Student: The target is the chitin-binding R&R domain of cuticle protein 8 from Locusta migratoria: YPKYEFNYGVHDAHTGDIKQQSEARDGDVVKGSYSLVEPDGSTRTVEYQADDHNGFNAVVHRTPGTHPVAV

The starting design is a 93-residue minibinder: SLESLEVNIRASNGEANIVMSVSKNEYKLLKKFANFFKKLAKSGKKPSEIIKELREELKKLGGKSEALKIFARHIIEFLISIGDGAKLEVEIQ

The two are predicted to dock like this:
Amino acid sequence: YPKYEFNYGVHDAHTGDIKQQSEARDGDVVKGSYSLVEPDGSTRTVEYQADDHNGFNAVVHRTPGTHPVAV
Amino acid sequence: SLESLEVNIRASNGEANIVMSVSKNEYKLLKKFANFFKKLAKSGKKPSEIIKELREELKKLGGKSEALKIFARHIIEFLISIGDGAKLEVEIQ
């Protein structure tokens, strides 16, 4: 029966990549989230869960950035 | 009962934490794979080179182990994400 937790984060000063992911599984139940900073400085966050009964479900959030990116 | 294996990976541009709770037999297998990964990181190999060697080792060890496949996938995904520019430190608990 799979049971795990996975977390990572990237902050790359050269590429500007800022992203993270957290995921946990207990048997058939998976819950997780990931986020990334888009080129315009906004953050996209996806929260997801899945199980055999309810299938896969996700909610997407966007948060404006604090530093507008020049066009 | 389940055995817990924790791996921490640090690079200049990112970090990862992986915790697996598995059977005693799977724990031995995962720990063997994790030690192989740590050895590659200590040798100074690039992430892209480490990925190649990890995929080969997975074939030798893995067979049908779902836990090992999951474990290897997460390590490889992180290594792809950080790219070849960083030296890695790997800790196993």

How does it sit?

Tutor: Its second strand pairs with the target strand running from Lys3 to His11, while side chains from that binder strand and the third helix cover target Tyr4, Phe6 and Tyr8. These structures and every shift in binding are computed, with no measurement to confirm them.

Student: The first round is Asn17Thr, at a strand residue whose backbone pairs with target Asn7. How does it compare with the start?

Tutor: It probably underperforms, so Asn17 stays. No reliable pose emerges, which leaves the cause unclear.

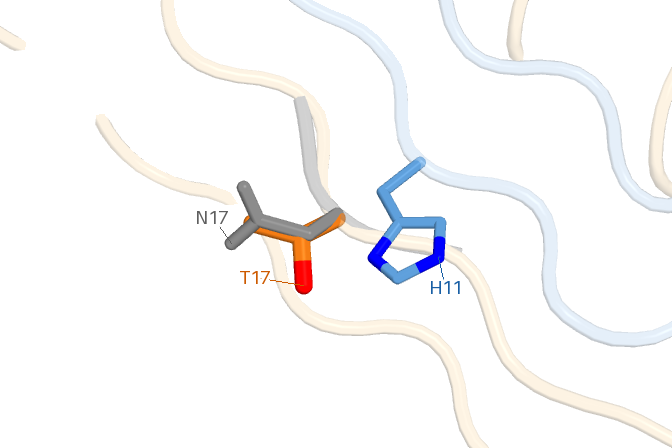
Asn17Thr near target His11, with the old side chain gray, the new one orange and target residues blue. In every panel, a dashed line is a polar contact in that particular model; the text follows the consensus of the predictions, so the two can differ.

Student: Does Phe78Ile, replacing a helix residue that rests on target Tyr8, damage the interface?

Tutor: Yes, predicted binding suffers, and Phe78 stays. Branching near the backbone may suit this helix poorly, but the pose is too uncertain to tell.

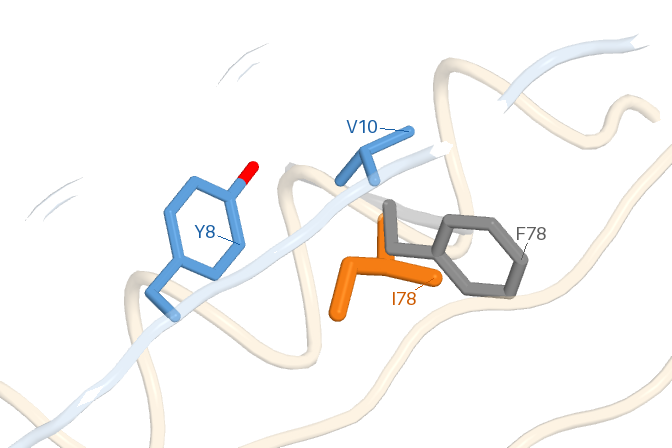
Phe78Ile with target Tyr8 and Val10.

Student: Binder Glu15 pairs backbone to backbone with target Gly9. Would Glu15Thr hurt the grip?

Tutor: Yes, it is expected to weaken binding and is dropped. There is no dependable pose to explain why.

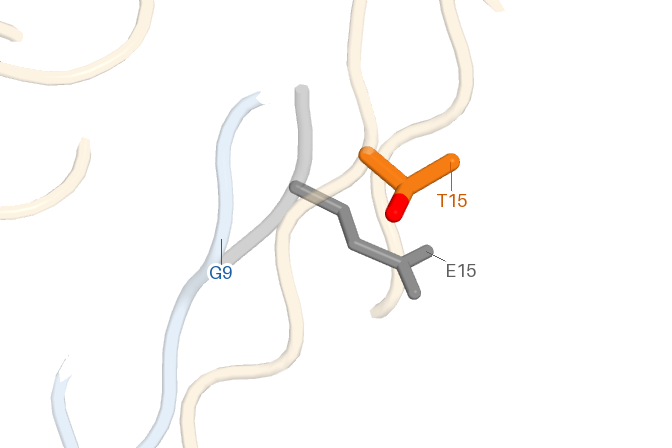
Glu15Thr with target Gly9.

Student: Would Glu15Val, at that same spot opposite target Gly9, outcompete the running best?

Tutor: Plausibly not; they look evenly matched. The variant's placement is uncertain, and the starting design stands.

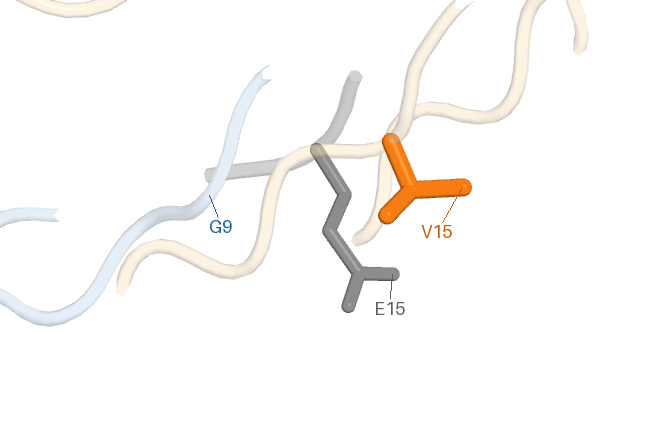
Glu15Val with target Gly9.

Student: Evaluate Ser81Ala, where the helix serine only grazes target Tyr8, Val10 and Lys19.

Tutor: It probably outperforms the start, and becomes the running best. Ala81 settles against target Tyr8, presumably because a small nonpolar group suits the ring. Alanine also favors helices.

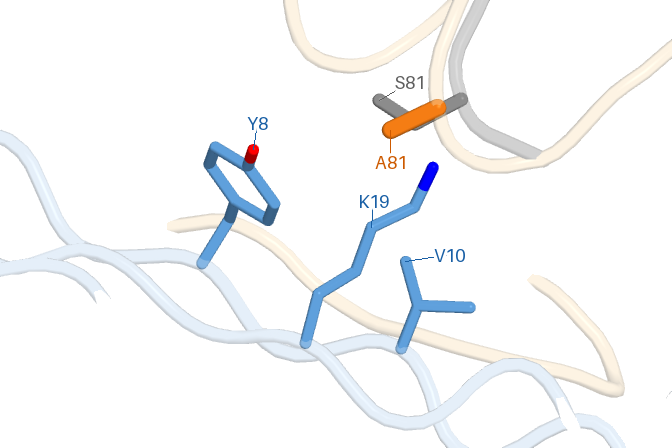
Ser81Ala with target Tyr8, Val10 and Lys19.

Student: Binder Ala16 meets target Tyr8 from the strand. Can you tell me whether Ala16Val damages the interface?

Tutor: Yes, binding is predicted to suffer, so Ala16 stays. Valine may crowd the ring, though no trustworthy pose confirms that.

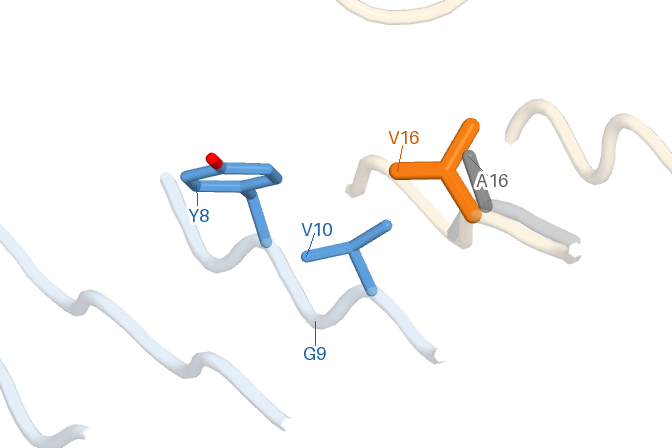
Ala16Val with target Tyr8, Gly9 and Val10.

Student: Asn13, in a binder loop, pairs with the backbone of target His11 and both touches and hydrogen-bonds to target Asp12. Would Asn13Ser hurt the grip?

Tutor: Yes, modelled binding weakens slightly, and Asn13 stays. Serine keeps the pairing and the touch but loses the hydrogen bond to Asp12, perhaps because it is too short.

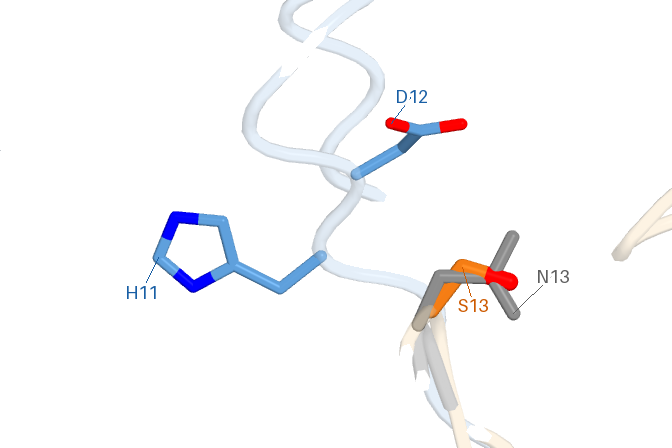
Asn13Ser with target His11 and Asp12.

Student: With Ala81 in place, would Glu15Val, opposite target Gly9, outcompete the running best?

Tutor: Plausibly not; they look level, so Glu15 stays. The backbone bond persists, as it needs no particular side chain, and binder Ile70 gains contact with target Pro2.

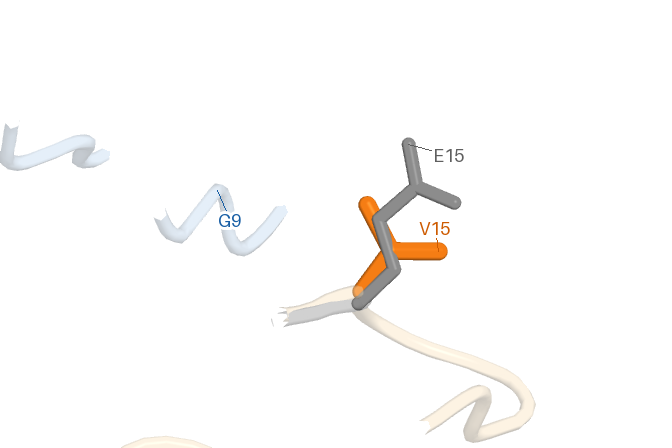
Glu15Val beside target Gly9.

Student: Evaluate Phe78Asn, which replaces the ring lying against target Tyr8.

Tutor: It probably matches the running best, and is not kept. Asn78 only brushes target Tyr8 and Val10, and the binder sits differently, so the tie says little about the ring's worth in the original pose.

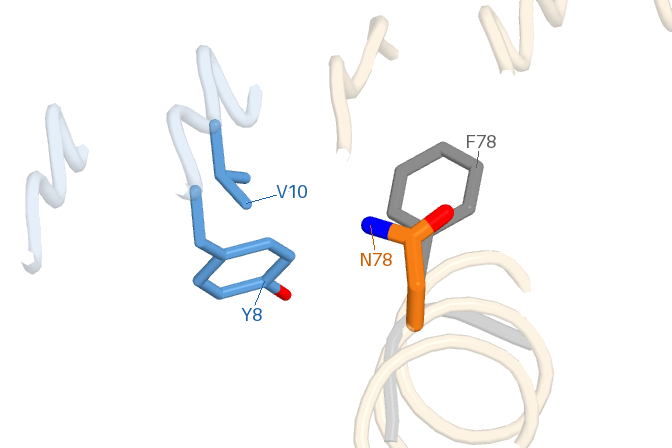
Phe78Asn with target Tyr8 and Val10.

Student: Gly14, on the binder strand, scarcely reaches target Gly9 and Val10. Does Gly14His damage the interface?

Tutor: Yes, computed binding suffers, and Gly14 stays. The new histidine touches and hydrogen-bonds to target Asp12, but the pose shifts. Binder Asn13 trades target His11 and Asp12 for target Ala13 and His14, while binder Leu2 meets target Glu5. The added bulk seems to displace a better loop arrangement.

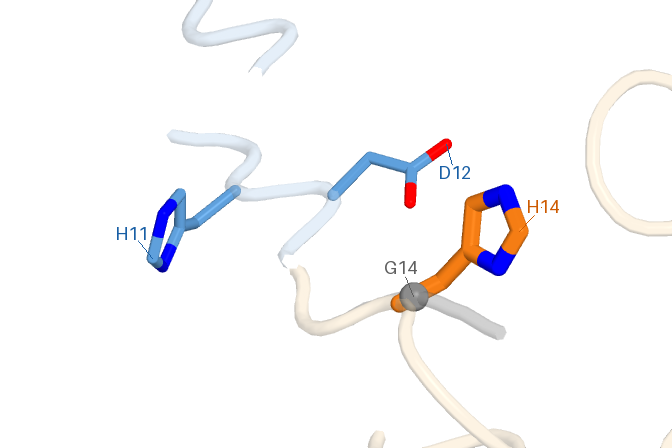
Gly14His with target His11 and Asp12.

Student: Would Glu15Ile, at the residue paired with target Gly9, hurt the grip?

Tutor: No, binding is expected to hold steady, and Glu15 stays. The pairing survives, and the backbone of binder Ala81 gains a hydrogen bond to target Lys19, without evident benefit.

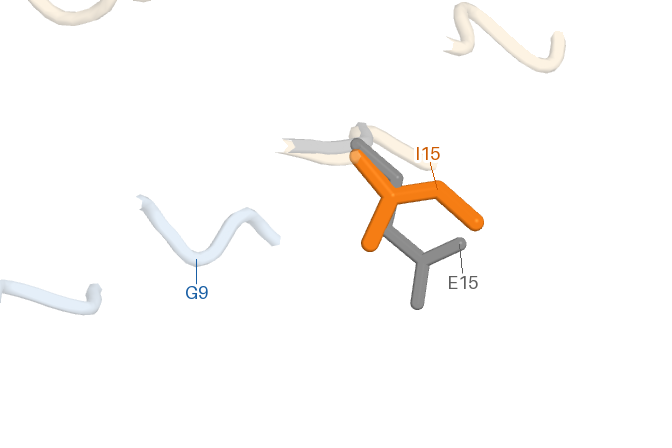
Glu15Ile with target Gly9.

Student: His74, on the binder helix, lies against target Tyr4 and Phe6. Would His74Leu outcompete the running best?

Tutor: Yes, plausibly it would, and it is carried forward with Ala81. Leucine covers the same rings, which likely prefer it to the more polar histidine. Binder Ile70 gains target Pro2 and binder Ala81 bonds to target Lys19, while binder Ser21 stops resting against target Lys3.

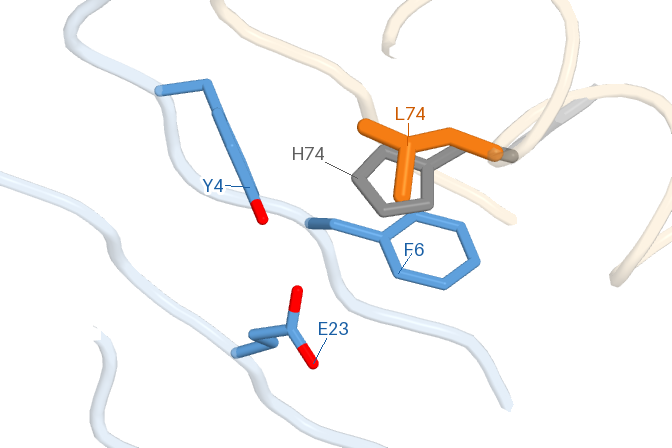
His74Leu with target Tyr4, Phe6 and Glu23.

Student: Evaluate Ile80Lys, at a helix position with no lasting target contact.

Tutor: It probably matches the running best, so Ile80 stays. Lysine finds no steady partner either, which may explain the tie, although binder Ser21 leans on target Lys3 again.

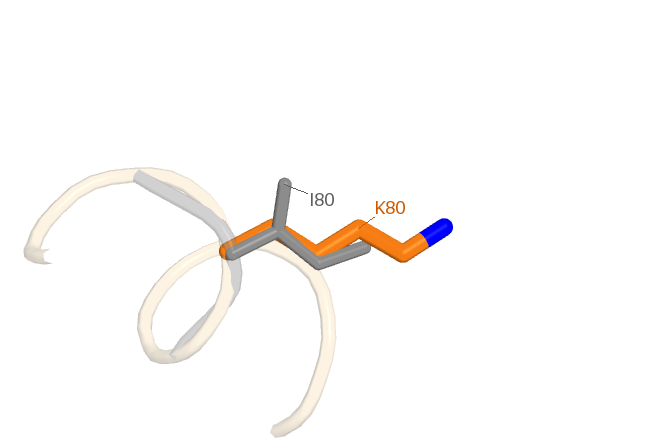
Ile80Lys, with no target residue close enough to draw.

Student: Now that Leu74 is present, does Glu15Val, opposite target Gly9, damage the interface?

Tutor: No, predicted binding holds, and the substitution is not kept. The backbone bond remains, and here too binder Ser21 settles back against target Lys3.

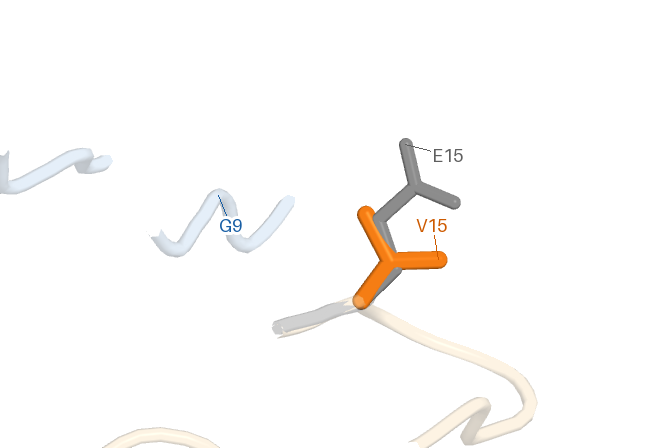
Glu15Val next to target Gly9.

Student: Binder Leu74 covers target Tyr4 and Phe6. Would Leu74Tyr hurt the grip?

Tutor: No, modelled binding holds steady, and Leu74 stays. Tyrosine keeps both rings and reaches target Glu23 with a hydrogen bond. Binder Ser21, Val22 and Ile70 gain contact with target Lys3, Tyr4 and Arg25 respectively, but the links from Ile70 to target Pro2 and from Ala81 to target Lys19 go. Gains and losses may cancel.

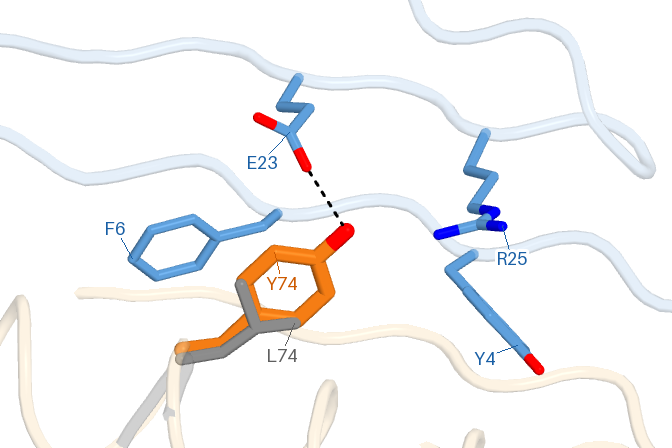
Leu74Tyr with target Tyr4, Phe6, Glu23 and Arg25.

Student: Glu77, on the binder helix, only skims target Phe6 and Gln21. Would Glu77Arg outcompete the running best?

Tutor: Yes, plausibly it would, and it is kept. Arg77 lies against target Phe6 and forms a salt bridge with target Glu23. Arginine likely fits because its long stem can cover the ring while its positive tip meets an acid that glutamate would repel.

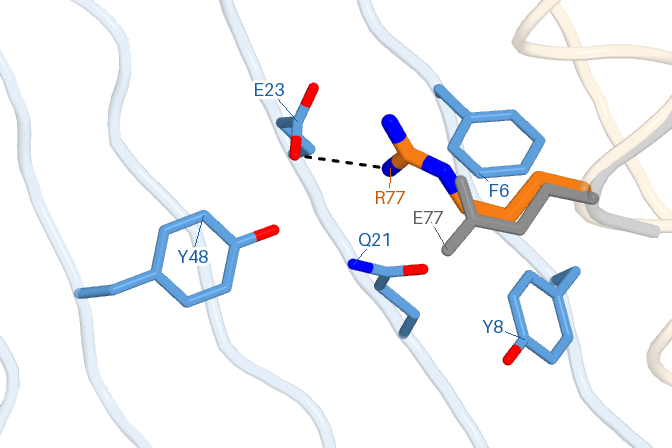
Glu77Arg with target Phe6, Tyr8, Gln21 and Glu23.

Student: Which design is best overall?

Tutor: Ser81Ala/His74Leu/Glu77Arg, which is predicted to bind far better than the start, with moderate confidence in its interface.

Its sequence is: SLESLEVNIRASNGEANIVMSVSKNEYKLLKKFANFFKKLAKSGKKPSEIIKELREELKKLGGKSEALKIFARLIIRFLIAIGDGAKLEVEIQ

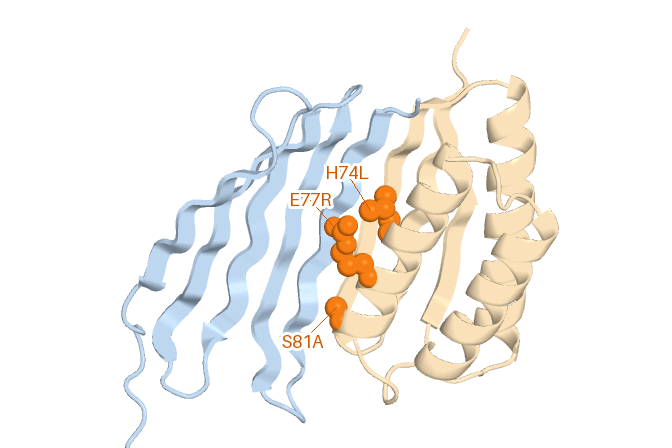
The final complex, with the target pale blue, the binder pale orange and Ser81Ala/His74Leu/Glu77Arg as orange spheres.

Student: So what does this target want from a binder?

Tutor: The predictions favor a paired strand backed by a helix that covers the target's aromatic rings. Binder positions 13, 15, 17, 19 and 21 supply the backbone bonds, while Ala16, Ile18 and Met20 meet target Tyr8, Phe6 and Tyr4 respectively.

The gains all come from the helix, alongside binder Ile70 and Phe78. The models favor leucine or tyrosine at 74 over target Tyr4 and Phe6, a long positive side chain at 77 for target Glu23, and a small nonpolar one at 81 against target Tyr8.

They also favor keeping binder Gly14 and Ala16 small and, mildly, keeping Asn13 for its bond to target Asp12. Valine or isoleucine at 15 and lysine at 80 make little difference. They disfavor threonine at 15 or 17 and isoleucine at 78, though the contacts do not reveal why.